# Side-chain replacements in a minibinder against the Acinetobacter bleomycin resistance protein

The target is the bleomycin resistance protein from Acinetobacter: MQDYISANLPAIDFDHTRKFYAFLGFQCDYQSAEWMILSKDSLLVEFFHHPNLNPKESWFSACLRTHVLQDLFHFWQGLDWAQFPEARITEIQYLEEIDMFCVIDPNGSLIRCIQLD

The starting design is a 90-residue minibinder: GAPPKKFTYEGMDITLSVVDGELRASIDGKEQFLWVDRNGKDTFVIWIEYYDEKRTEPYLLRVTVEVVNADPYDPNDFLSHMTVLETKEV

Computed backbone of the complex, before any changes:
Amino acid sequence: MQDYISANLPAIDFDHTRKFYAFLGFQCDYQSAEWMILSKDSLLVEFFHHPNLNPKESWFSACLRTHVLQDLFHFWQGLDWAQFPEARITEIQYLEEIDMFCVIDPNGSLIRCIQLD
Amino acid sequence: GAPPKKFTYEGMDITLSVVDGELRASIDGKEQFLWVDRNGKDTFVIWIEYYDEKRTEPYLLRVTVEVVNADPYDPNDFLSHMTVLETKEV
């Protein structure tokens, strides 16, 4: 395993955040009162407890870069998002040099999912 | 600096401005997160994240602009030479 840096995003409620990311296929690798680490395959994201965050005013973000954007999109788009009405997945946007879709999680964090060449 | 660019989308008043040397967006007077991607020689997309008080899910707005005869890395030049081509929710 190579050295890496990971996203560190806020979580208003760890149980709710963990359930949302489990809905996306993540598993919980670690959780304490103030810190949580979730993973899916090689993807890893960390959370700090931020119970007073207003998600409508959050500017937190991370990039997920993948060689299999279409597969990831179709898996996530096919899930029942009515379970998480405060979250959103967009359609894939095709720009001249970038293919991407976005997920906005229940904490207002923006996950930009970008196709690697 | 460059004068603000103001337009509307589905009843929302959108303002693009340069504050402290950075491009900023507000919707109905409230500052929102934005970022910009290039989508052609003179075409750019400004993405704005927004929550409507009347719905639970967030919006992501795609604002397509044309910017010609300008240095796109200079926010005031970018804003002053910008023409808004399209706005849509994605």

The site centres on target strands carrying the hydrophobic M100, C102, I104 and L110, with R112 alongside. Around them lie a short helix and loop from P55 to W59, a loop bearing R88, and a stretch containing Q93, L95 and I98.

All structures and outcomes here are computed predictions, and none has been tested by experiment. Each variant is made from the best design so far and compared with it.

## E31L+R62Q

Is predicted binding to the target enhanced by E31L+R62Q? No, it is diminished. In the starting design, binder E31 rests against target W59, and binder R62 reaches from a strand to hydrogen-bond with target Q93. The variant has no reliable placement on the target, so its contacts are unknown, and either replacement could be responsible.

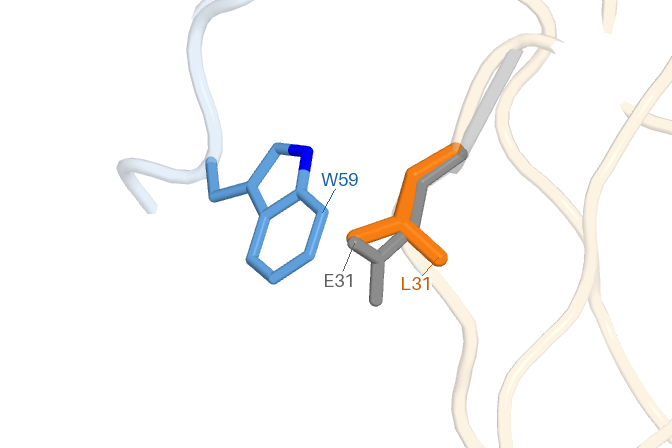
E31L near target W59, overlaid on the earlier pose, with the old side chain gray, the new one orange and target residues blue. Throughout, dashed lines are the polar contacts of just the one model drawn; the discussion ignores those that don't recur across predictions.

## V90Q

A basic question, but what does V90Q do to affinity? It greatly reduces the predicted affinity. V90, the binder's last residue, touches target Q93 and hydrogen-bonds through its backbone to target R88. Glutamine keeps those backbone groups, so its longer, polar side chain is the likely trouble, although no dependable complex emerges to show how.

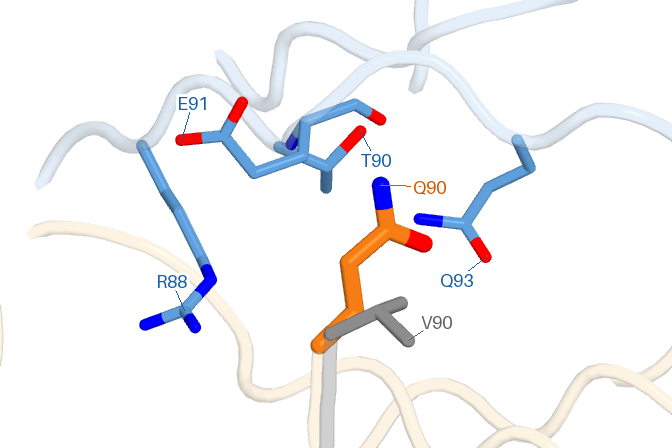
V90Q overlaid on the earlier pose, with target R88, T90, E91 and Q93.

## F33V+D37E

Would F33V+D37E bind less well than the starting design? Yes, far less well, according to the prediction. Binder F33 lies in a loop against target W59 and L110, while binder D37 touches target L95 and forms a salt bridge with R112. Valine offers less hydrophobic surface, and glutamate moves the charge outward. Either might spoil the fit, but the variant's position is uncertain.

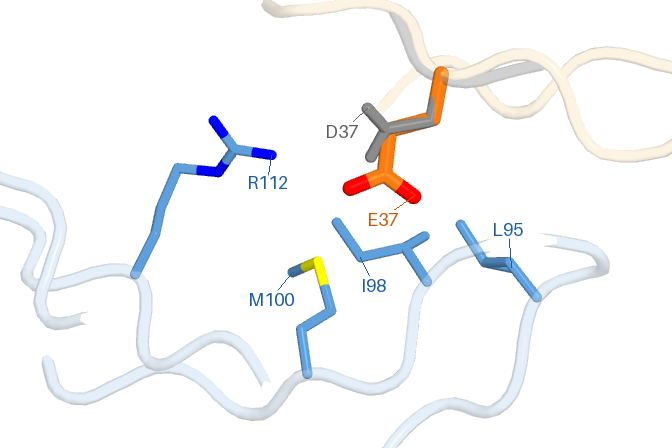
D37E overlaid on the earlier pose, with target L95, I98, M100 and R112.

## D37K+N39K

Does D37K+N39K reduce binding? Yes, predicted binding falls sharply. Binder N39, in a loop, touches target L95 and hydrogen-bonds to the backbone of E96. The replacements put lysine there and at the position that pairs with target R112. Charge repulsion is a plausible cause, though without a trustworthy complex it remains an inference.

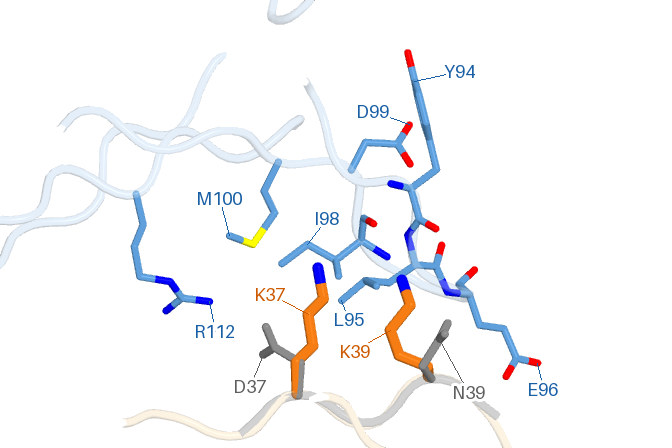
D37K+N39K overlaid on the earlier pose, with target residues including L95, E96, I98 and R112.

## N39D+V90A

Relative to the starting design, would N39D+V90A be expected to raise or lower binding? Lower it, most likely by a wide margin. Aspartate brings a negative charge to a binder loop beside target E96, and alanine trims the side chain that meets target Q93. The variant cannot be placed reliably, and the two effects cannot be separated.

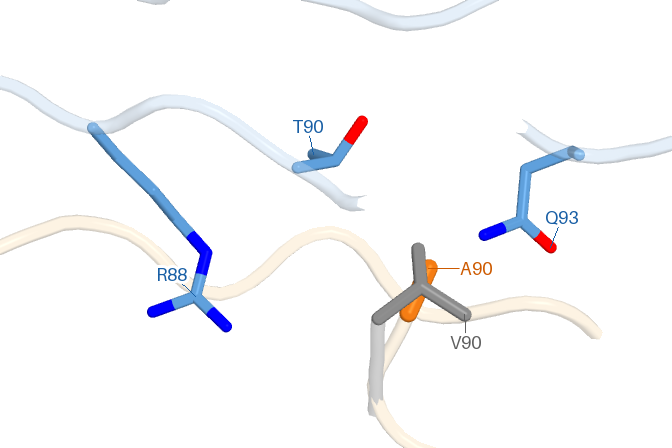
V90A overlaid on the earlier pose, with target R88, T90 and Q93.

## F33P

Is binding enhanced by F33P alone? No, computed binding is greatly diminished. Proline removes the aromatic ring that lies against target W59 and L110, and it also restricts the backbone of the binder's loop. No convincing complex results, which suggests that this loop, with its present neighbours, needs the ring or the backbone freedom.

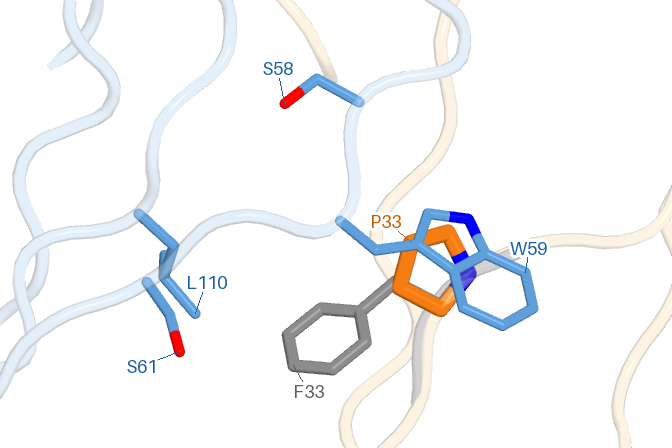
F33P overlaid on the earlier pose, with target S58, W59, S61 and L110.

## Q32M+F33D

What does Q32M+F33D do to affinity? It is predicted to reduce it severely. Binder Q32 only grazes target W59, whereas F33 sits against both W59 and L110. A carboxylate on that hydrophobic patch seems the likelier problem, but the replacements come together and the bound arrangement is unresolved.

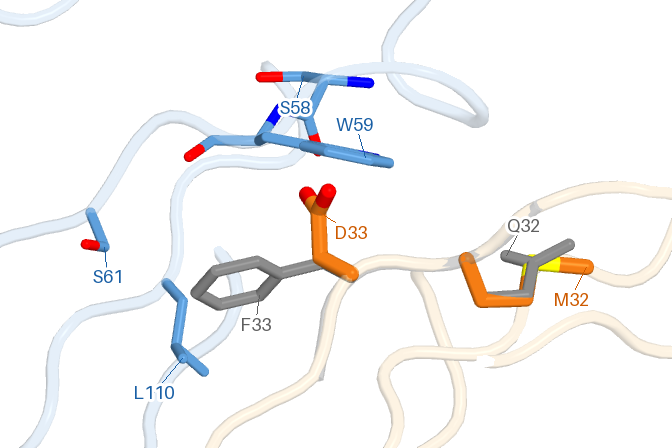
Q32M+F33D overlaid on the earlier pose, with target S58, W59, S61 and L110.

## W35L+N39K

Would W35L+N39K bind less well than the starting design? Yes, it is expected to bind much less well. Binder W35 projects from a strand onto target C102, L110 and R112, a spread that leucine may be too small to cover. The new contacts are unknown, and N39K also appears in an earlier poor variant, so it may share the blame.

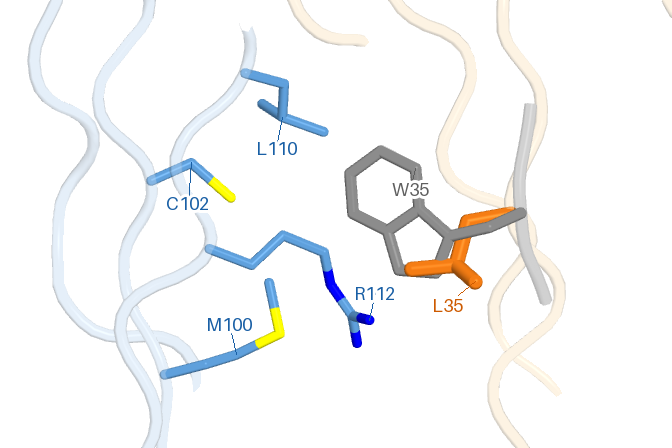
W35L overlaid on the earlier pose, with target M100, C102, L110 and R112.

## Y51Q+E57L

Does Y51Q+E57L reduce binding? No, predicted binding holds about level. On its strand, binder Q51 keeps the tyrosine's contact with target K56 but loses P55. Binder position 57 only skims the target loop around P85, before and after. Elsewhere, gains such as binder V45 meeting target L95 may offset losses such as binder W35 leaving target C102. The starting design remains the best design so far.

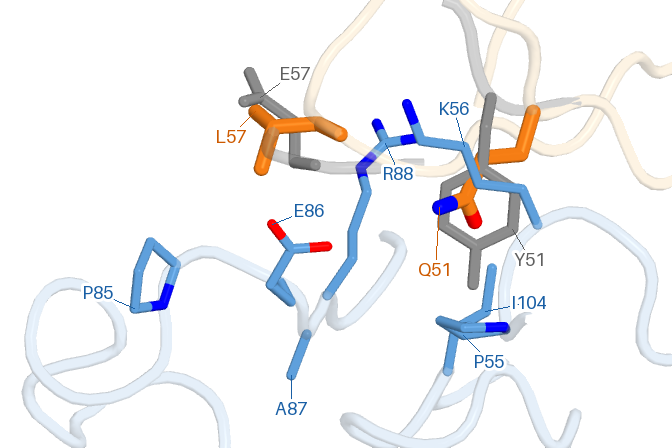
Y51Q+E57L with target residues including P55, K56, P85, A87 and R88.

## E31Q+P58F

Should we expect E31Q+P58F to raise or lower binding? Lower it, most likely. Binder E31 touches target W59, and binder P58 sits on a strand against target R88 and I104. Phenylalanine may be too bulky there, but the variant has no dependable pose, and a cost from E31Q cannot be excluded.

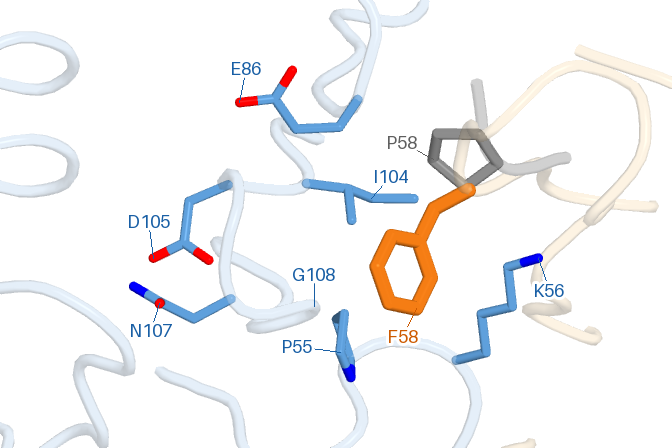
P58F overlaid on the earlier pose, with target residues including K56, E86, I104 and G108.

## N39V

Is binding enhanced by N39V? Yes, predicted binding is greatly enhanced. The binder's asparagine touches target L95 and hydrogen-bonds to the E96 backbone. Valine nestles against both L95 and I98, while its backbone hydrogen-bonds to that of target E97. A compact nonpolar side chain probably suits this hydrophobic patch better than an amide.

Nearby, binder T43 gains a hydrogen bond to target E96, and binder V45 and W47 meet target L95 and C102, respectively. Some packing by binder W35 and D37 is lost. N39V is carried forward.

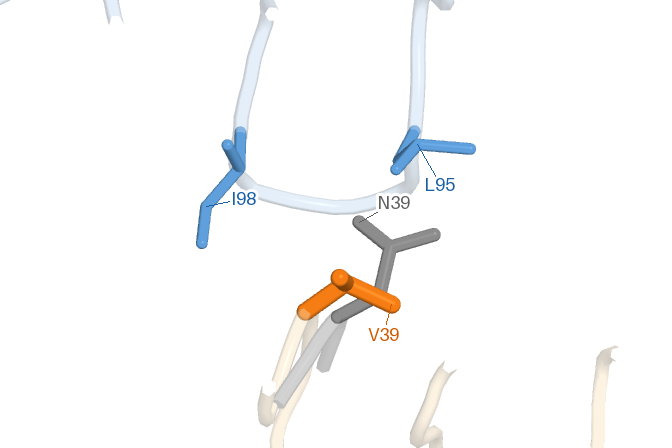
N39V with target L95 and I98, the earlier binder overlaid on the variant's pose.

## V39I+P58V

What, then, does V39I+P58V do to affinity? It reduces the modelled affinity steeply. Isoleucine adds a carbon where binder V39 fits against target L95 and I98. P58V removes the ring from a residue that touches target I104 and hydrogen-bonds through its backbone to R88. Crowding or a change in backbone shape could be responsible, but no reliable complex distinguishes them.

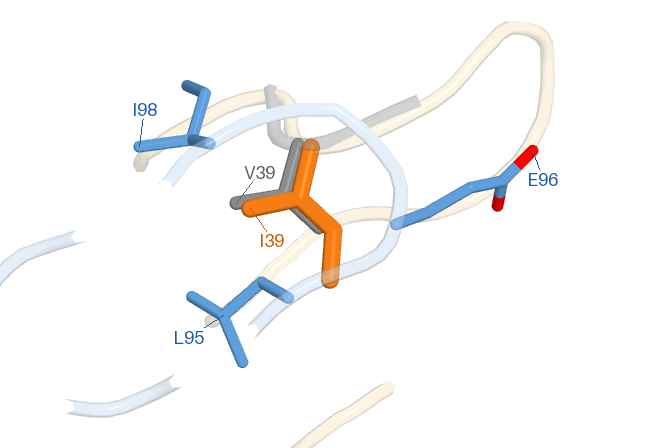
V39I overlaid on the earlier pose, with target L95, E96 and I98.

## F33P+E49K

Would F33P+E49K bind less well than the best design so far? No, it is predicted to bind far better. Binder P33 lies along target E57, S58 and W59, giving up the phenylalanine's contact with L110. On its strand, binder K49 touches target I104 as the glutamate does, and adds hydrogen bonds to the backbone of P55, S58 and G108. Lysine can donate to backbone carbonyls, which a carboxylate cannot.

Binder W35 also shifts, leaving target R112 to lie against W59 and hydrogen-bond with its backbone and with S61. Recall that F33P alone fares very badly in the starting design. Its effect seems to depend on its company, here K49 and V39. Both new replacements are carried forward.

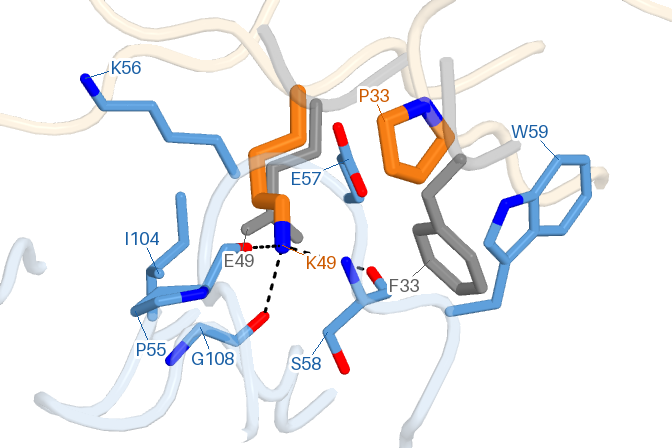
F33P+E49K with target P55, K56, E57, S58, W59, I104 and G108.

## K49F

Does K49F reduce binding? Yes, it greatly reduces predicted binding. Phenylalanine contacts target I104 and G108 but cannot make the lysine's hydrogen bonds, and binder Y51 loses touch with target P55. Because this replacement stands alone, it is good evidence that lysine matters here, probably because the exposed target backbone needs a hydrogen-bond donor.

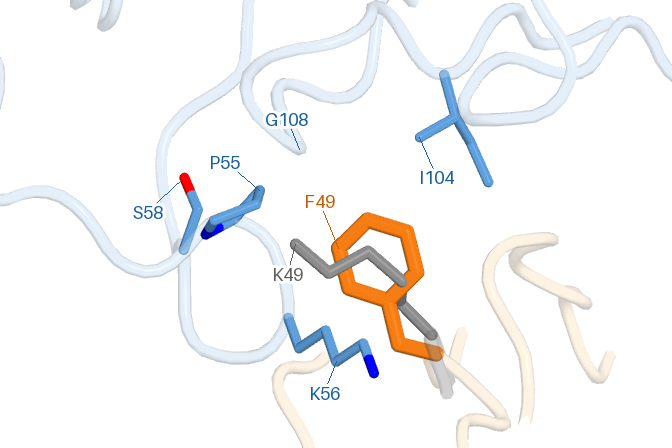
K49F with target P55, K56, S58, I104 and G108.

## W47Y+Y51E

Relative to the best design so far, would W47Y+Y51E be expected to raise or lower binding? Lower it, most likely. Binder Y47 keeps the tryptophan's contacts with target M100 and C102 and adds a hydrogen bond to Q93. Binder E51 gains a salt bridge with target K56 but loses P55, and binder W35 loses its hydrogen bond to target S61. The new polar contacts perhaps fail to repay the loss of aromatic surface on this binder strand.

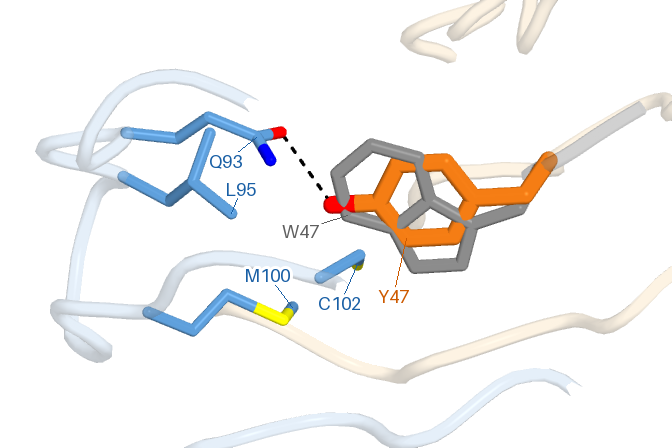
W47Y with target Q93, L95, M100 and C102.

## L34N+Y51M

Is binding enhanced by L34N+Y51M? No, computed binding is much diminished. Binder L34 rests on target W59, and binder Y51 on target P55 and K56. Making the first strand position polar and taking the ring from the second could loosen this whole edge of the interface, although the variant's own contacts cannot be established.

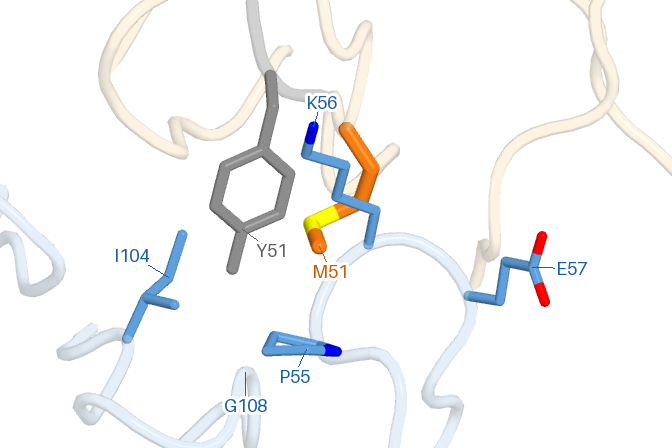
Y51M overlaid on the earlier pose, with target P55, K56, E57, I104 and G108.

## R55G+T56N

What does R55G+T56N do to affinity? It raises the predicted affinity. In this binder loop, R55 has no lasting contact with the target, and G55 only brushes target K56. Binder T56 grazes target E86, while N56 grazes P85 as well. These contacts do not explain the gain, though glycine and asparagine may let the loop turn more easily. Both are carried forward.

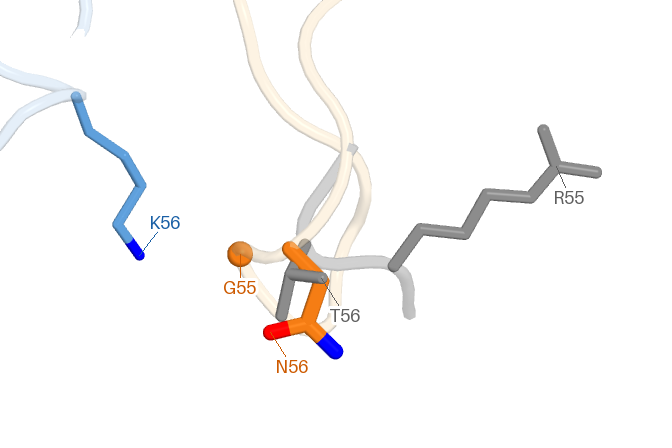
R55G+T56N with target K56.

## R62K+K88E

Would R62K+K88E bind less well than the best design so far? No, it is expected to bind about as well. Binder K62 preserves the arginine's hydrogen bond to target Q93 and leans on Q93 in place of L95, so another long donor appears acceptable. Binder position 88 makes no persistent target contact with either charge. Neither replacement is kept.

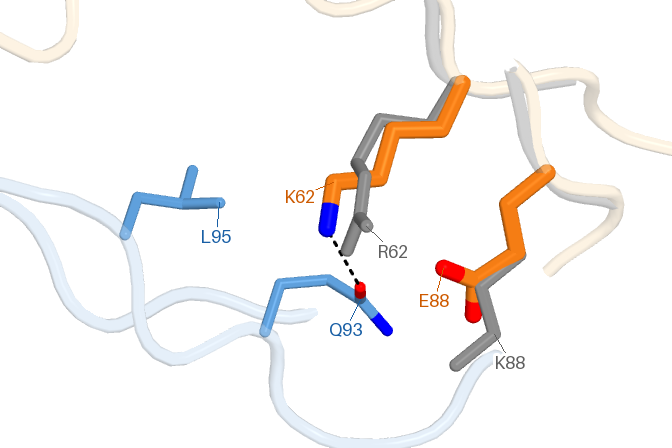
R62K+K88E with target Q93 and L95.

## K49D+P58N

Does K49D+P58N reduce binding? Yes, predicted binding is reduced. Binder D49 loses the lysine's hydrogen bonds and scarcely reaches target I104 and G108, while binder W35 parts from target S61. Binder N58 keeps the proline's contacts with target E86 and I104 and adds backbone hydrogen bonds with P85 and R88. Losing the lysine is the likelier cause, in keeping with K49F, though P58N may contribute.

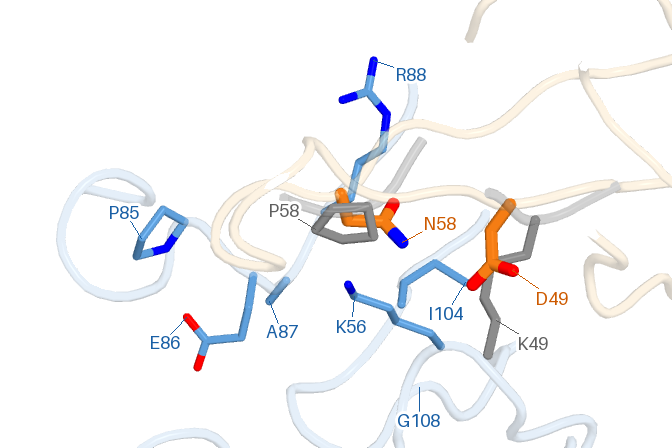
K49D+P58N with target residues including P85, E86, R88, I104 and G108.

## The design and its interface

The best design overall carries F33P+N39V+E49K+R55G+T56N and is predicted to bind far better than the starting design, with a confidently modelled interface.

Its sequence is: GAPPKKFTYEGMDITLSVVDGELRASIDGKEQPLWVDRVGKDTFVIWIKYYDEKGNEPYLLRVTVEVVNADPYDPNDFLSHMTVLETKEV

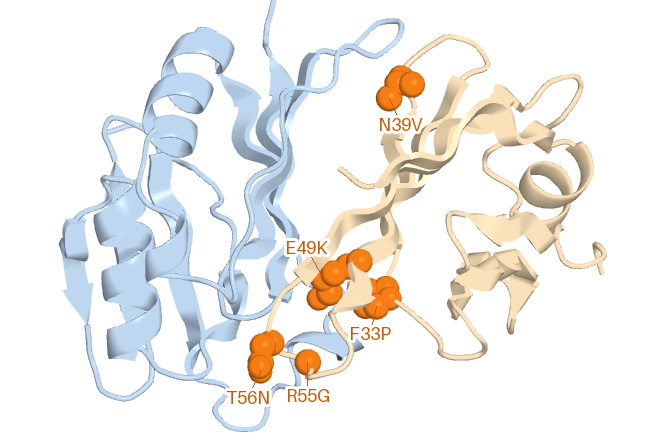
The whole complex, with the target pale blue, the binder pale orange and side chains that differ from the start as orange spheres.

So what does this target want from a binder? Over the target's central strands, the predictions favor large hydrophobic side chains: binder W35, W47 and L60 together cover target M100, C102, I104 and L110. Against target L95 and I98, they favor a compact valine at binder position 39. At binder position 49 they favor lysine, a long donor that reaches the target backbone at P55, S58 and G108. These last two preferences each rest on a single replacement.

Around the rim, the favored design pairs binder D37 and E89 with target R112 and R88, respectively. It also keeps binder Y51 against the target helix, P58 against target I104, and both V90 and a donor at position 62 beside target Q93. Binder P33 is favored only in the company of V39 and K49, and G55 and N56 are supported only as a pair.

The predictions argue directly against phenylalanine at binder position 49 and glutamine at 90. More tentatively, since the evidence comes from paired replacements, they argue against a charge at 39, an acid at 33 or 49, changing D37 or P58, and shrinking W35 or W47.